Q: Which residue stands out at this site on the J domain-containing protein from Hymenobacter?

A: A glutamate between a tryptophan and a proline, in a loop that alternates prolines with charged residues. The binder, an antibody Fv, meets this loop and the nearby helices. Every structure and binding outcome here comes from computer prediction, with nothing measured.

Q: Here are the sequences, each chain numbered sequentially.

Target: MKEPPLQSYRARYAAFLLRWAQFSPALPKYYAALAQDRLRQKGHYGITDQQLYSLKNDGNMPDNPAIVDVLEELAKQYHPDKIRSEKDARKFLRTWEPRPGRKVQAALQAAA

Starting binder: VH: QVQLVQSGAEVKKPGASVKVSCKASGYSLGIFRIHWVRQAPGQGLEWIGKILTELDLTHFNQKFEDRATLTVDRSTSTVYMELSSLRSEDTAVYYCAKSNSGYLHYWGQGTTVTVSS VL: DIQMTQSPSSLSASVGDRVTITCRTSGNIGGYLAWYQQKPGKAPKLLIYNADNLEDAVPSRFSGSGSGTDYTLTISSLQPEDFATYYCQHYYRGPYTFGGGTKVEIK

Predicted complex (target, then binder):
């Protein structure tokens, strides 16, 4: 399913990134395996470990919003004390730069 | 493909301010980061700062932090850089540039700012 | 802040020569380094990102290498259009800095 107009997509990406900056430091060590189990339990199949690594390590927004919800749940369950406040997440984002992955960059540009 | 078009050349007196615009078109989906870089005549490149346009988050080179302001008009996809309390050493070409990951992929054509009495 | 030392500041070379430009950093930047080419009166142009990734449409005679604190841009066989000034730039945990530049001139 194509995303809405480019400006709306940028707003969604910015909102995702603010959520990600809050929960990502609180993810447990084996978060990919835990997320796969929960995603399957919720009826979501075909998610790869690479998609989960890309989200956690590089802040890449997935197409399926259930992935974000599941990772956030895991962060809240395992390390709620490591979840950043919105203020701290914004402070982190001011200097943070994503690493470019050619595949991810191409996929994002193609959705435009 | 992204294109960045900057406003025209400016001539200013010491103590004045200058505001340079940078209009983006030809969209990329990543977080929209606009950097400002200047180059004095015969000199190298100097990073001024950046703005994450969708979050209004800014980060500056310490040298400019008290004189530089970055703003965005999202409806026109235009970023503005304002530099106040101008001095003759601020004479330079000012570039805007877009990054997704810190390296500067797309550059504006440059705006010459001349500060003279 | 991370300091960038680029060398040489200038060099003279002939068409067909192999050219090597170095960039050394005051701290480990993890390969978050880009190289730019700039011709007089024009904006810089990205050549290499992440130390060794060639930007699309950049000729294959350009290559980048290095890790940690030591980085190199190589032009394997210099062409007439390659006479320009070259800059390195890091983007590891801003603020960003550029090297001082290397002017490549016709011998």
């Amino acid at each position: 399913m194509k995303e809405p107009p480019l400006q709306s997509y940028r707003a969604r990406y910015a909102a995702f990134l603010l959520r990600w900056a809050q929960f990502s430091p609180a993810l447990p060590k084996y978060y990919a395996a835990l997320a796969q189990d929960r995603l399957r339990q919720k009826g979501h199949y075909g998610i790869t470990d690479q998609q989960l690594y890309s989200l956690k390590n590089d802040g890449n927004m997935p197409d399926n919003p259930a992935i974000v919800d599941v990772l956030e749940e895991l962060a809240k369950q395992y390390h709620p004390d490591k979840i950043r406040s919105e203020k701290d997440a914004r402070k982190f984002l001011r200097t943070w730069e994503p690493r470019p992955g050619r595949k991810v960059q191409a996929a994002l540009q193609a959705a435009a | 493909q992204v294109q960045l078009v900057q406003s025209g050349a400016e001539v200013k007196k010491p103590g004045a301010s200058v505001k340079v615009s940078c209009k983006a078109s030809g969209y990329s989906l990543g977080i929209f980061r606009i950097h400002w870089v200047r180059q004095a005549p015969g000199q190298g490149l100097e990073w001024i700062g950046k703005i994450l346009t969708e979050l209004d988050l800014t980060h500056f080179n310490q040298k400019f932090e008290d004189r530089a302001t970055l703003t965005v008009d999202r409806s026109t996809s235009t970023v503005y850089m304002e530099l106040s309390s101008l001095r003759s050493e601020d004479t330079a070409v000012y570039y805007c540039a877009k990054s997704n990951s810190g390296y500067l992929h797309y550059w504006g054509q440059g705006t010459t700012v001349t500060v003279s009495s | 802040d991370i300091q960038m030392t680029q060398s040489p500041s200038s060099l003279s070379a002939s068409v067909g020569d192999r050219v090597t430009i170095t960039c050394r950093t005051s701290g480990n930047i993890g390969g978050y380094l880009a190289w730019y080419q700039q011709k007089p009166g024009k904006a810089p142009k990205l050549l290499i990102y992440n130390a060794d990734n060639l930007e699309d449409a950049v000729p294959s005679r350009f290559s980048g290498s290095g890790s940690g604190t030591d980085y190199t841009l190589t032009i394997s066989s210099l062409q007439p259009e390659d006479f320009a000034t070259y800059y390195c730039q890091h983007y590891y945990r801003g603020p960003y800095t550029f090297g001082g530049g290397t002017k490549v001139e016709i011998k």

Each step alters the baseline, the best design so far. The first combines heavy T58Y, S99Y and S101Y with light D56Q. Heavy T58 makes a backbone hydrogen bond to target R94, while heavy S101 bonds to the backbone of target P98 and rests against P100. The other two have no steady contact. Is complex formation favoured or disfavoured?

A: Strongly disfavoured, the prediction says, and no reliable pose emerges. Tyrosines may crowd places that held small residues, but no single substitution can be blamed.

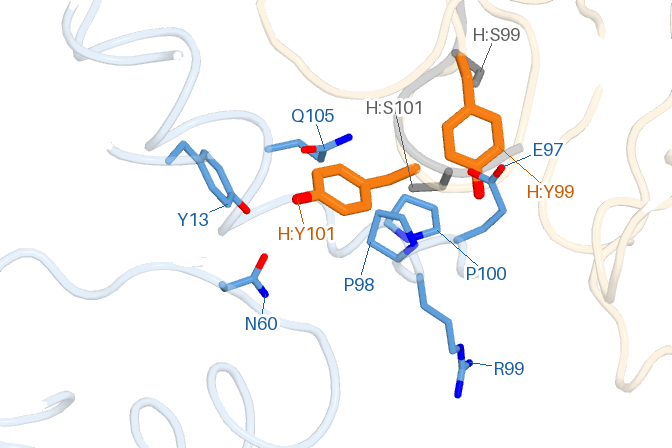
Heavy S101Y and S99Y are overlaid on the baseline pose near target E97, P98 and P100, with old side chains gray, new ones orange and target residues blue. Here and below, any dashes link polar atoms that lie close in one sampled model; a bond that most other predictions lack is treated as absent in the text.

Q: Next come heavy S101A, light Y32M and light R93K. Light Y32 lies against target R99 and hydrogen-bonds to it, and light R93 grazes target T95. How would you describe the impact on binding?

A: Negligible, most likely. The pose shifts: heavy A101 only brushes target E97 and P98, light M32 meets target P100, and light K93 has no steady partner. The serine's hydrogen bond seems dispensable, at least in this combination.

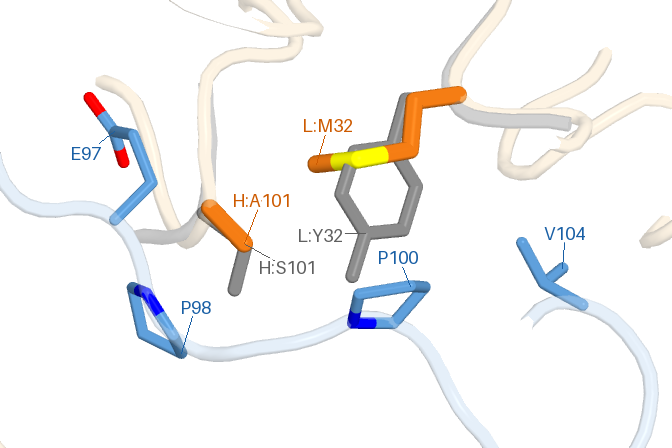
Light Y32M and heavy S101A appear near target E97, P98 and P100.

Q: Take heavy F32D, heavy S101Q and light D56E. Heavy F32 leans on target R10, heavy S101 sits at the loop, and light D56 has no steady contact. Which binds more tightly, variant or baseline?

A: The baseline, by a wide predicted margin. The variant has no dependable pose. Glutamine may be too long at heavy 101, though losing the aromatic ring beside target R10 could also matter.

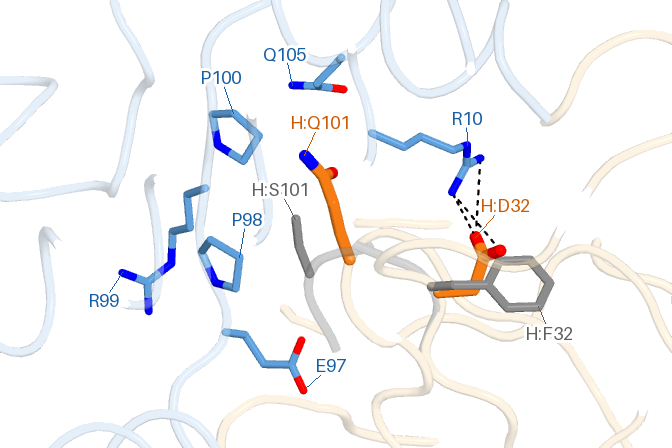
Heavy S101Q and F32D are shown with target R10, P98 and P100.

Q: Heavy E54 touches target R10 and A14, and heavy L55 also touches A14. How do heavy E54W, L55M and S101Y together alter the interaction?

A: It is predicted to be greatly diminished, with the binding position uncertain. Tryptophan removes an acid near an arginine and tyrosine again enlarges heavy 101, but these effects cannot be separated.

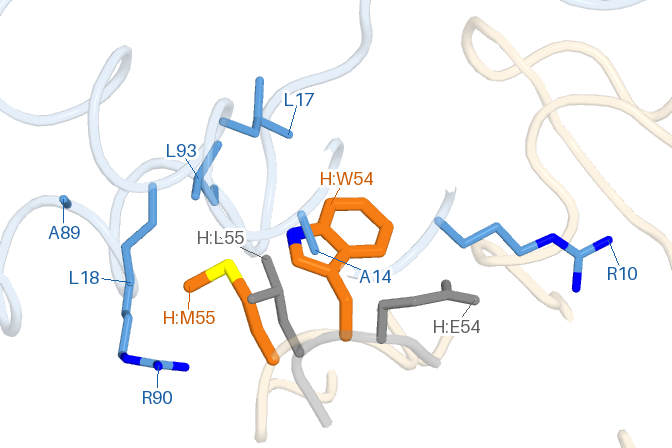
Heavy E54W and L55M are overlaid on the baseline pose beside target R10, A14 and L17.

Q: Should heavy S101D alone, replacing the serine against target P98 and P100, bind worse than the baseline?

A: Yes, far worse in the prediction, with no trustworthy pose. Aspartate brings negative charge near target E97 and cannot normally donate a hydrogen bond to a backbone carbonyl. Taken with the earlier variants, this suggests a small, uncharged residue suits the position.

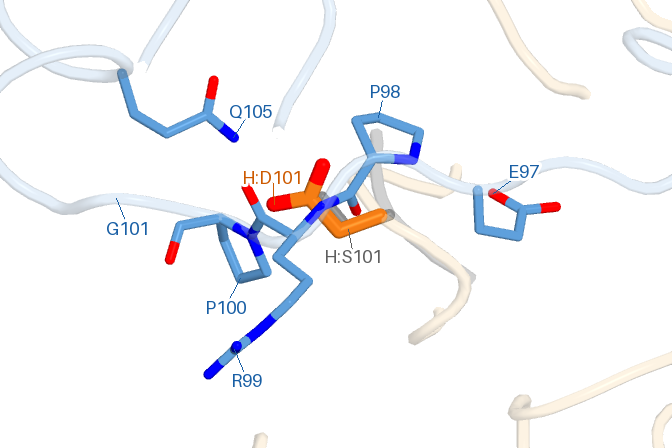
Heavy S101D is overlaid on the baseline pose near target E97, P98 and P100.

Q: Heavy L57 nestles against target R90, L93 and R94. Predict the consequence of heavy L57M for target engagement.

A: Probably much weaker engagement, and the complex cannot be placed with confidence. Both residues are hydrophobic, so shape may be the issue: branched leucine could fit between the target's leucine and arginine stems better than flexible methionine.

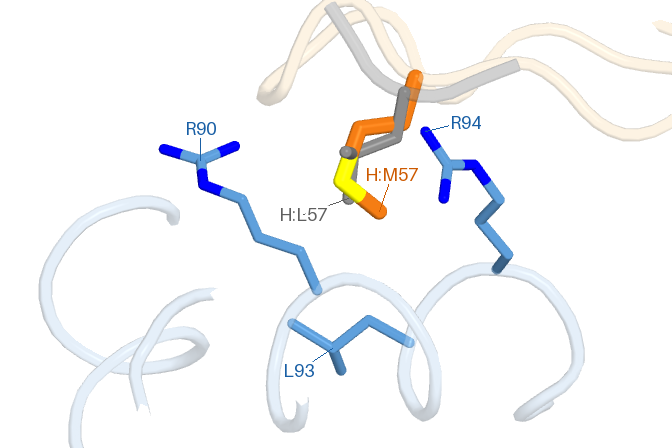
Heavy L57M is shown beside target R90, L93 and R94.

Q: Heavy L52, light Y91 and light G94 just graze target L93, E97 and T95, respectively. Do heavy L52T, light Y91V and light G94F favour complex formation?

A: They are predicted to disfavour it heavily, leaving no convincing pose. Such faint contacts do not explain the result. One or more of these residues may help shape the antibody's loops.

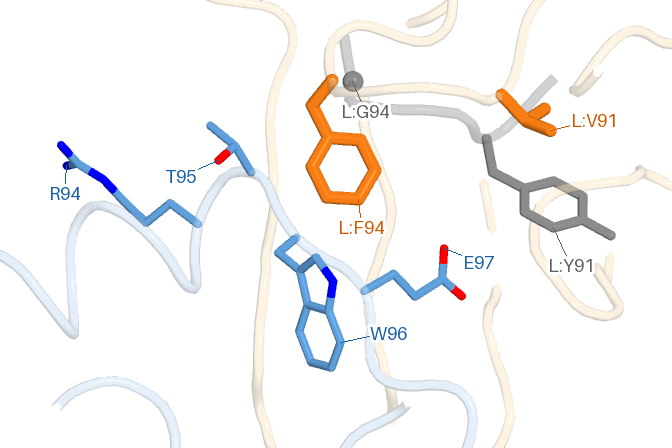
Light G94F and Y91V appear near target T95, W96 and E97.

Q: Now heavy S28Y, L29Y and T58A. Heavy S28 and T58 make backbone hydrogen bonds to target R10 and R94, respectively, and heavy L29 touches target Y9 and A112. What is the impact on binding?

A: Positive, most likely, and this becomes the baseline. In a shifted pose, heavy Y28 lies against target L6 and R10, heavy Y29 touches Y9, and heavy A58 keeps the backbone bond. Heavy Y27, G30 and I31 gain contacts with target E3, Y9 and W96, respectively, while light Y32 stops leaning on R99. The rings plausibly cover more of the target's first helix, though the gain belongs to the set.

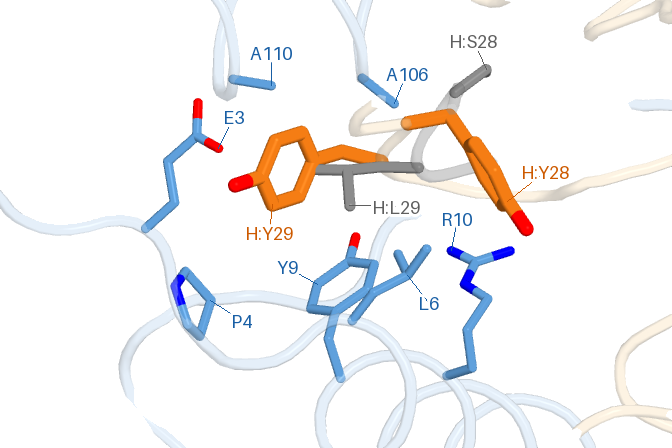
Heavy L29Y and S28Y are shown with target L6, Y9 and R10.

Q: In this baseline, heavy E54 touches target R10 and A14 and forms a salt bridge with R10. Compare heavy E54D with it: which binds more tightly?

A: The E54D variant is predicted to, so it is carried forward. Aspartate keeps the salt bridge and the A14 contact. Heavy I31 gains a backbone bond to target Y13 but leaves L17, and heavy H35 loses a bond to target E97. The shorter acid may hold the same charge pairing with less flexibility to give up.

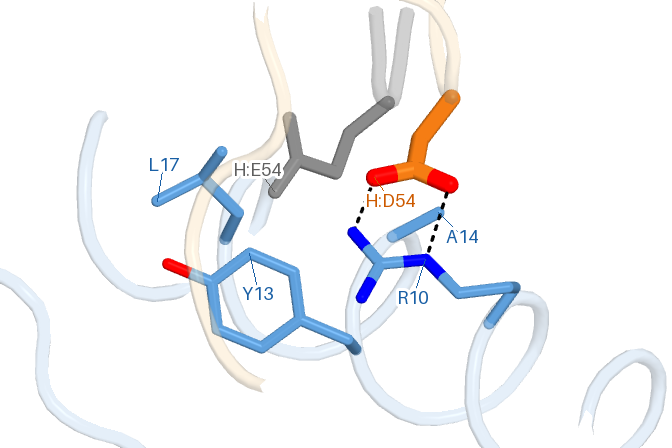
Heavy E54D sits beside target R10, Y13 and A14.

Q: Consider heavy I31V, F32N and R33I with light N53I. Heavy I31 contacts target Y13, W96 and P98, and heavy F32 now only skims R10. Heavy R33 forms a salt bridge with target E97 and bonds to the backbone of L93, R94 and W96. Light N53 has no steady partner. How is the interaction altered?

A: It is enhanced in the prediction, and all four substitutions enter the baseline. Heavy V31 touches target Y13, L17, W96 and P98, heavy N32 still skims R10, heavy I33 rests against E97, and light I53 reaches R102. Heavy H35 and S99 now hydrogen-bond to target E97, although light Y96 no longer does. These partners may compensate for the lost arginine, but no substitution is isolated.

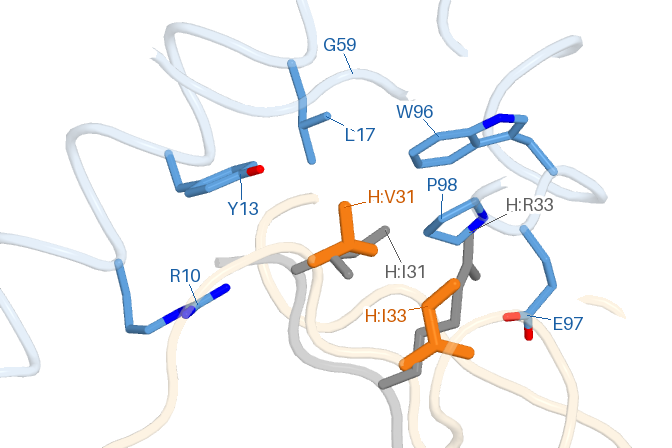
Heavy I31V and R33I are shown among target Y13, L17, W96, E97 and P98.

Q: Light P95 has no steady target contact. Should light P95S bind worse than the baseline?

A: No, the prediction is about the same, so the baseline stays. Serine also has no steady partner. Light I53 picks up target K103 while light Y91 loses P100, suggesting only minor readjustment.

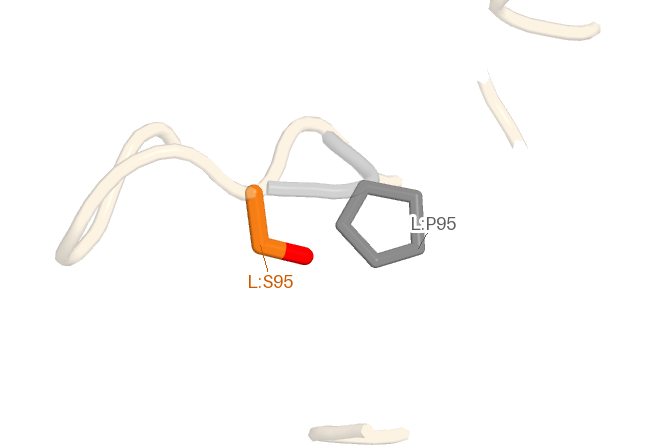
Light P95S is shown with no target residue close enough to draw.

Q: Heavy L57 still sits against target R90, L93 and R94. What does heavy L57Y mean for engagement?

A: Probably far weaker engagement, without a credible pose. Since methionine and tyrosine each fare badly alone, this patch appears to need leucine's particular size and shape.

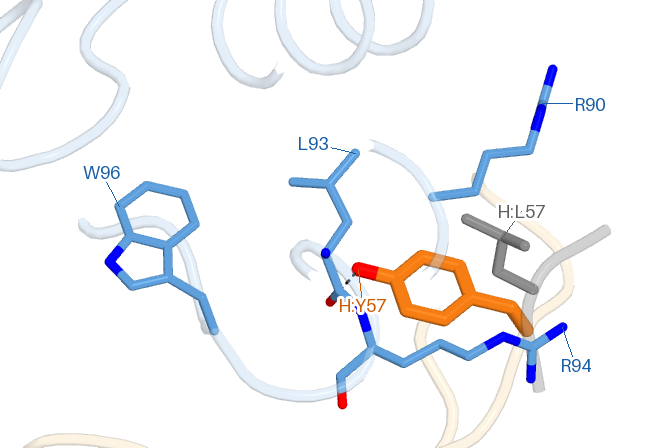
Heavy L57Y appears beside target R90, L93 and R94.

Q: Heavy Y28 covers target L6 and R10, with a backbone bond to R10. Heavy Y29 bonds to target E3 and touches Y9 and A112, and heavy G102 makes a backbone bond to E97. Is complex formation favoured by heavy Y28Q, Y29V and G102L?

A: It is sharply disfavoured in the model, which finds no reliable arrangement. Removing the rings could cost contact area, or leucine could distort the backbone that meets target E97.

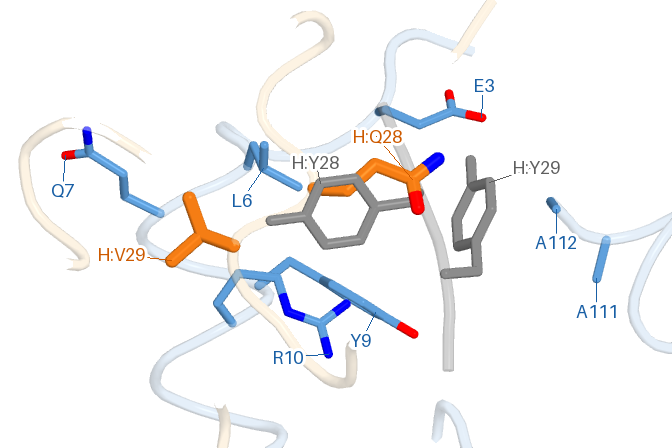
Heavy Y29V and Y28Q are overlaid on the baseline pose near target E3, L6, Y9 and R10.

Q: Heavy Y27 contacts target E3, P4 and L6, heavy G30 makes backbone bonds to Y9 and R10, and light N50 brushes P100 and G101. How would you describe the impact of heavy Y27V, heavy G30R and light N50K?

A: Very negative, most likely. The pose moves, heavy V27 and light K50 have no steady partners, and heavy R30 merely grazes target R10, A111 and A112. Heavy Y28 loses target L6 and R10, and new contacts around P98, R99 and Q105 apparently cannot compensate. A smaller residue at heavy 27 or a bulky one at 30 may unseat this loop.

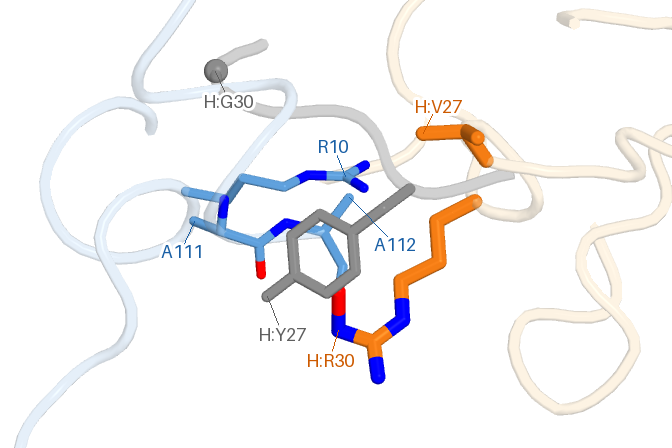
Heavy G30R and Y27V are shown with target R10, A111 and A112.

Q: Heavy Y28 and Y29 lie along the target's first helix, and heavy L52 now rests against target L17 and L93. Which binds more tightly, the baseline or a variant with heavy Y28T, Y29L and L52N?

A: The baseline is expected to, by far. The binder shifts, taking heavy T28 to target Q109 and A112, while heavy L29 only brushes A112 and heavy N52 has no steady contact. Heavy Y27 and G30 lose hydrogen bonds too. Either removing the rings or putting a polar residue between target leucines could be responsible.

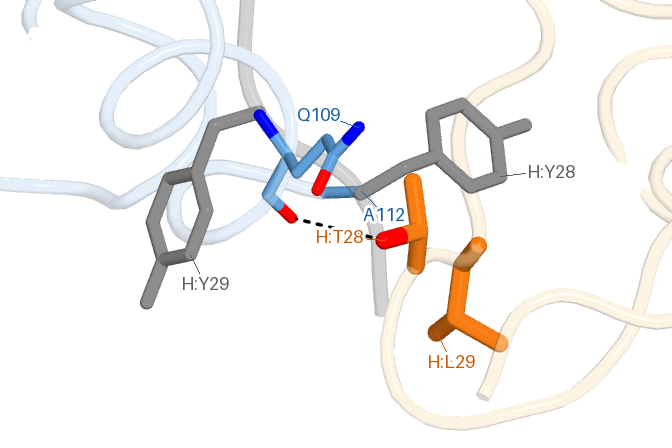
Heavy Y28T and Y29L appear near target Q109 and A112.

Q: Heavy Y28 and D54 both engage target R10. Light D52 forms a salt bridge with target R102, which light I53 also touches. How do heavy Y28F and D54S with light D52M and I53W alter the interaction?

A: It is diminished, by prediction. The pose shifts, heavy F28 hardly reaches target L6, heavy S54 touches Y13 and A14, and neither new light residue has a steady partner. Losing both salt bridges is a plausible cause, despite new bonds from the heavy framework to target R10, but the changes to heavy 28 and light 53 may contribute.

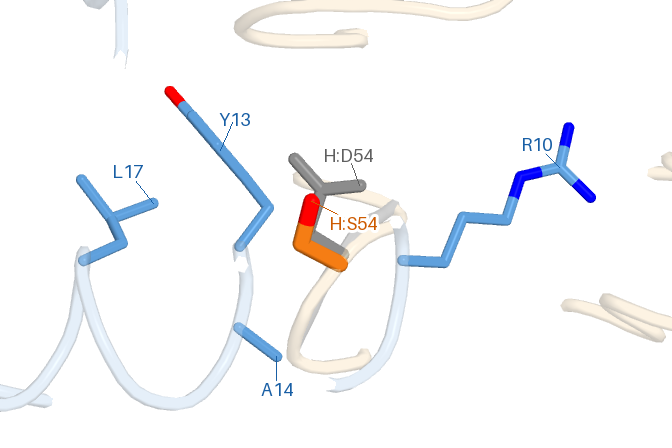
Heavy D54S is shown beside target R10, Y13 and A14.

Q: Light E55 makes no steady contact with the target. Should light E55Q bind worse than the baseline?

A: No, it is predicted to bind about the same, and is not kept. Glutamine also lacks a steady partner, so this charge seems to matter little. Light Y32 regains target R99 while light I53 loses R102.

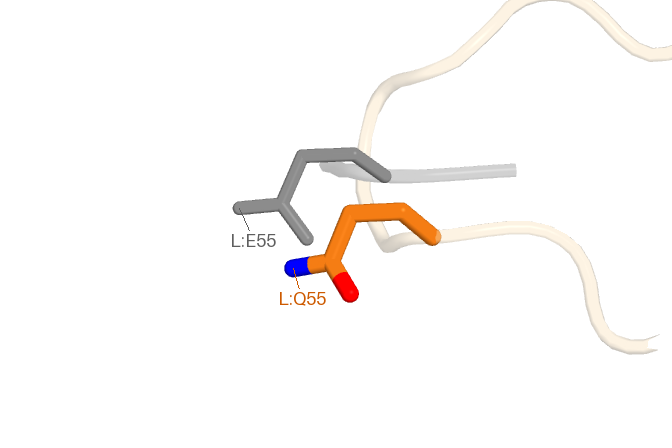
Light E55Q is shown with no target residue near enough to include.

Q: Which design comes out best overall?

A: The one carrying heavy S28Y, L29Y, I31V, F32N, R33I, E54D and T58A with light N53I. It is predicted to bind far better than the start, with a confidently modelled interface.

Final binder: VH: QVQLVQSGAEVKKPGASVKVSCKASGYYYGVNIIHWVRQAPGQGLEWIGKILTDLDLAHFNQKFEDRATLTVDRSTSTVYMELSSLRSEDTAVYYCAKSNSGYLHYWGQGTTVTVSS VL: DIQMTQSPSSLSASVGDRVTITCRTSGNIGGYLAWYQQKPGKAPKLLIYNADILEDAVPSRFSGSGSGTDYTLTISSLQPEDFATYYCQHYYRGPYTFGGGTKVEIK

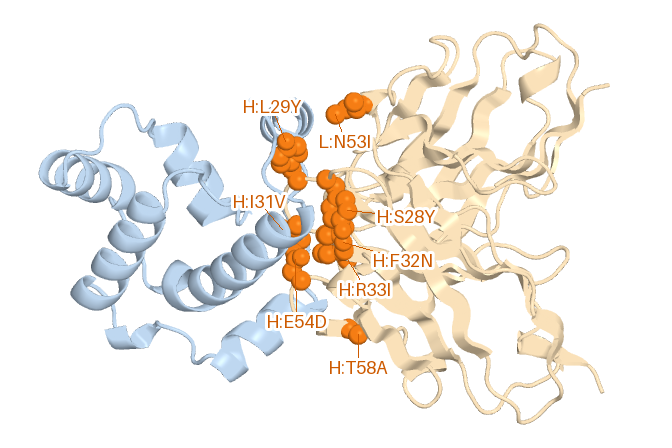
The final complex shows the target in pale blue and the binder in pale orange, with side chains that differ from the start as orange spheres.

Q: What does this target want from a binder?

A: At the target's N-terminal end, the predictions favor tyrosines at heavy 27 to 29, glycine at heavy 30 and a short acid at heavy 54 facing target R10. Compact hydrophobic residues, heavy V31 and L52, meet target L17, and leucine is preferred at heavy 57 against target R90, L93 and R94.

In the target's loop, E97 is held by a salt bridge from heavy K50 and hydrogen bonds from heavy H35, S99 and the G102 backbone. Light D52 and I53 meet target R102. Much of this rests on modelled contacts and grouped substitutions. The clearest warnings, from single substitutions, are against methionine or tyrosine at heavy 57 and aspartate at heavy 101. Grouped ones also argue against bulk at heavy 101, stripping the heavy 27 to 29 rings and removing the acids that face target arginines.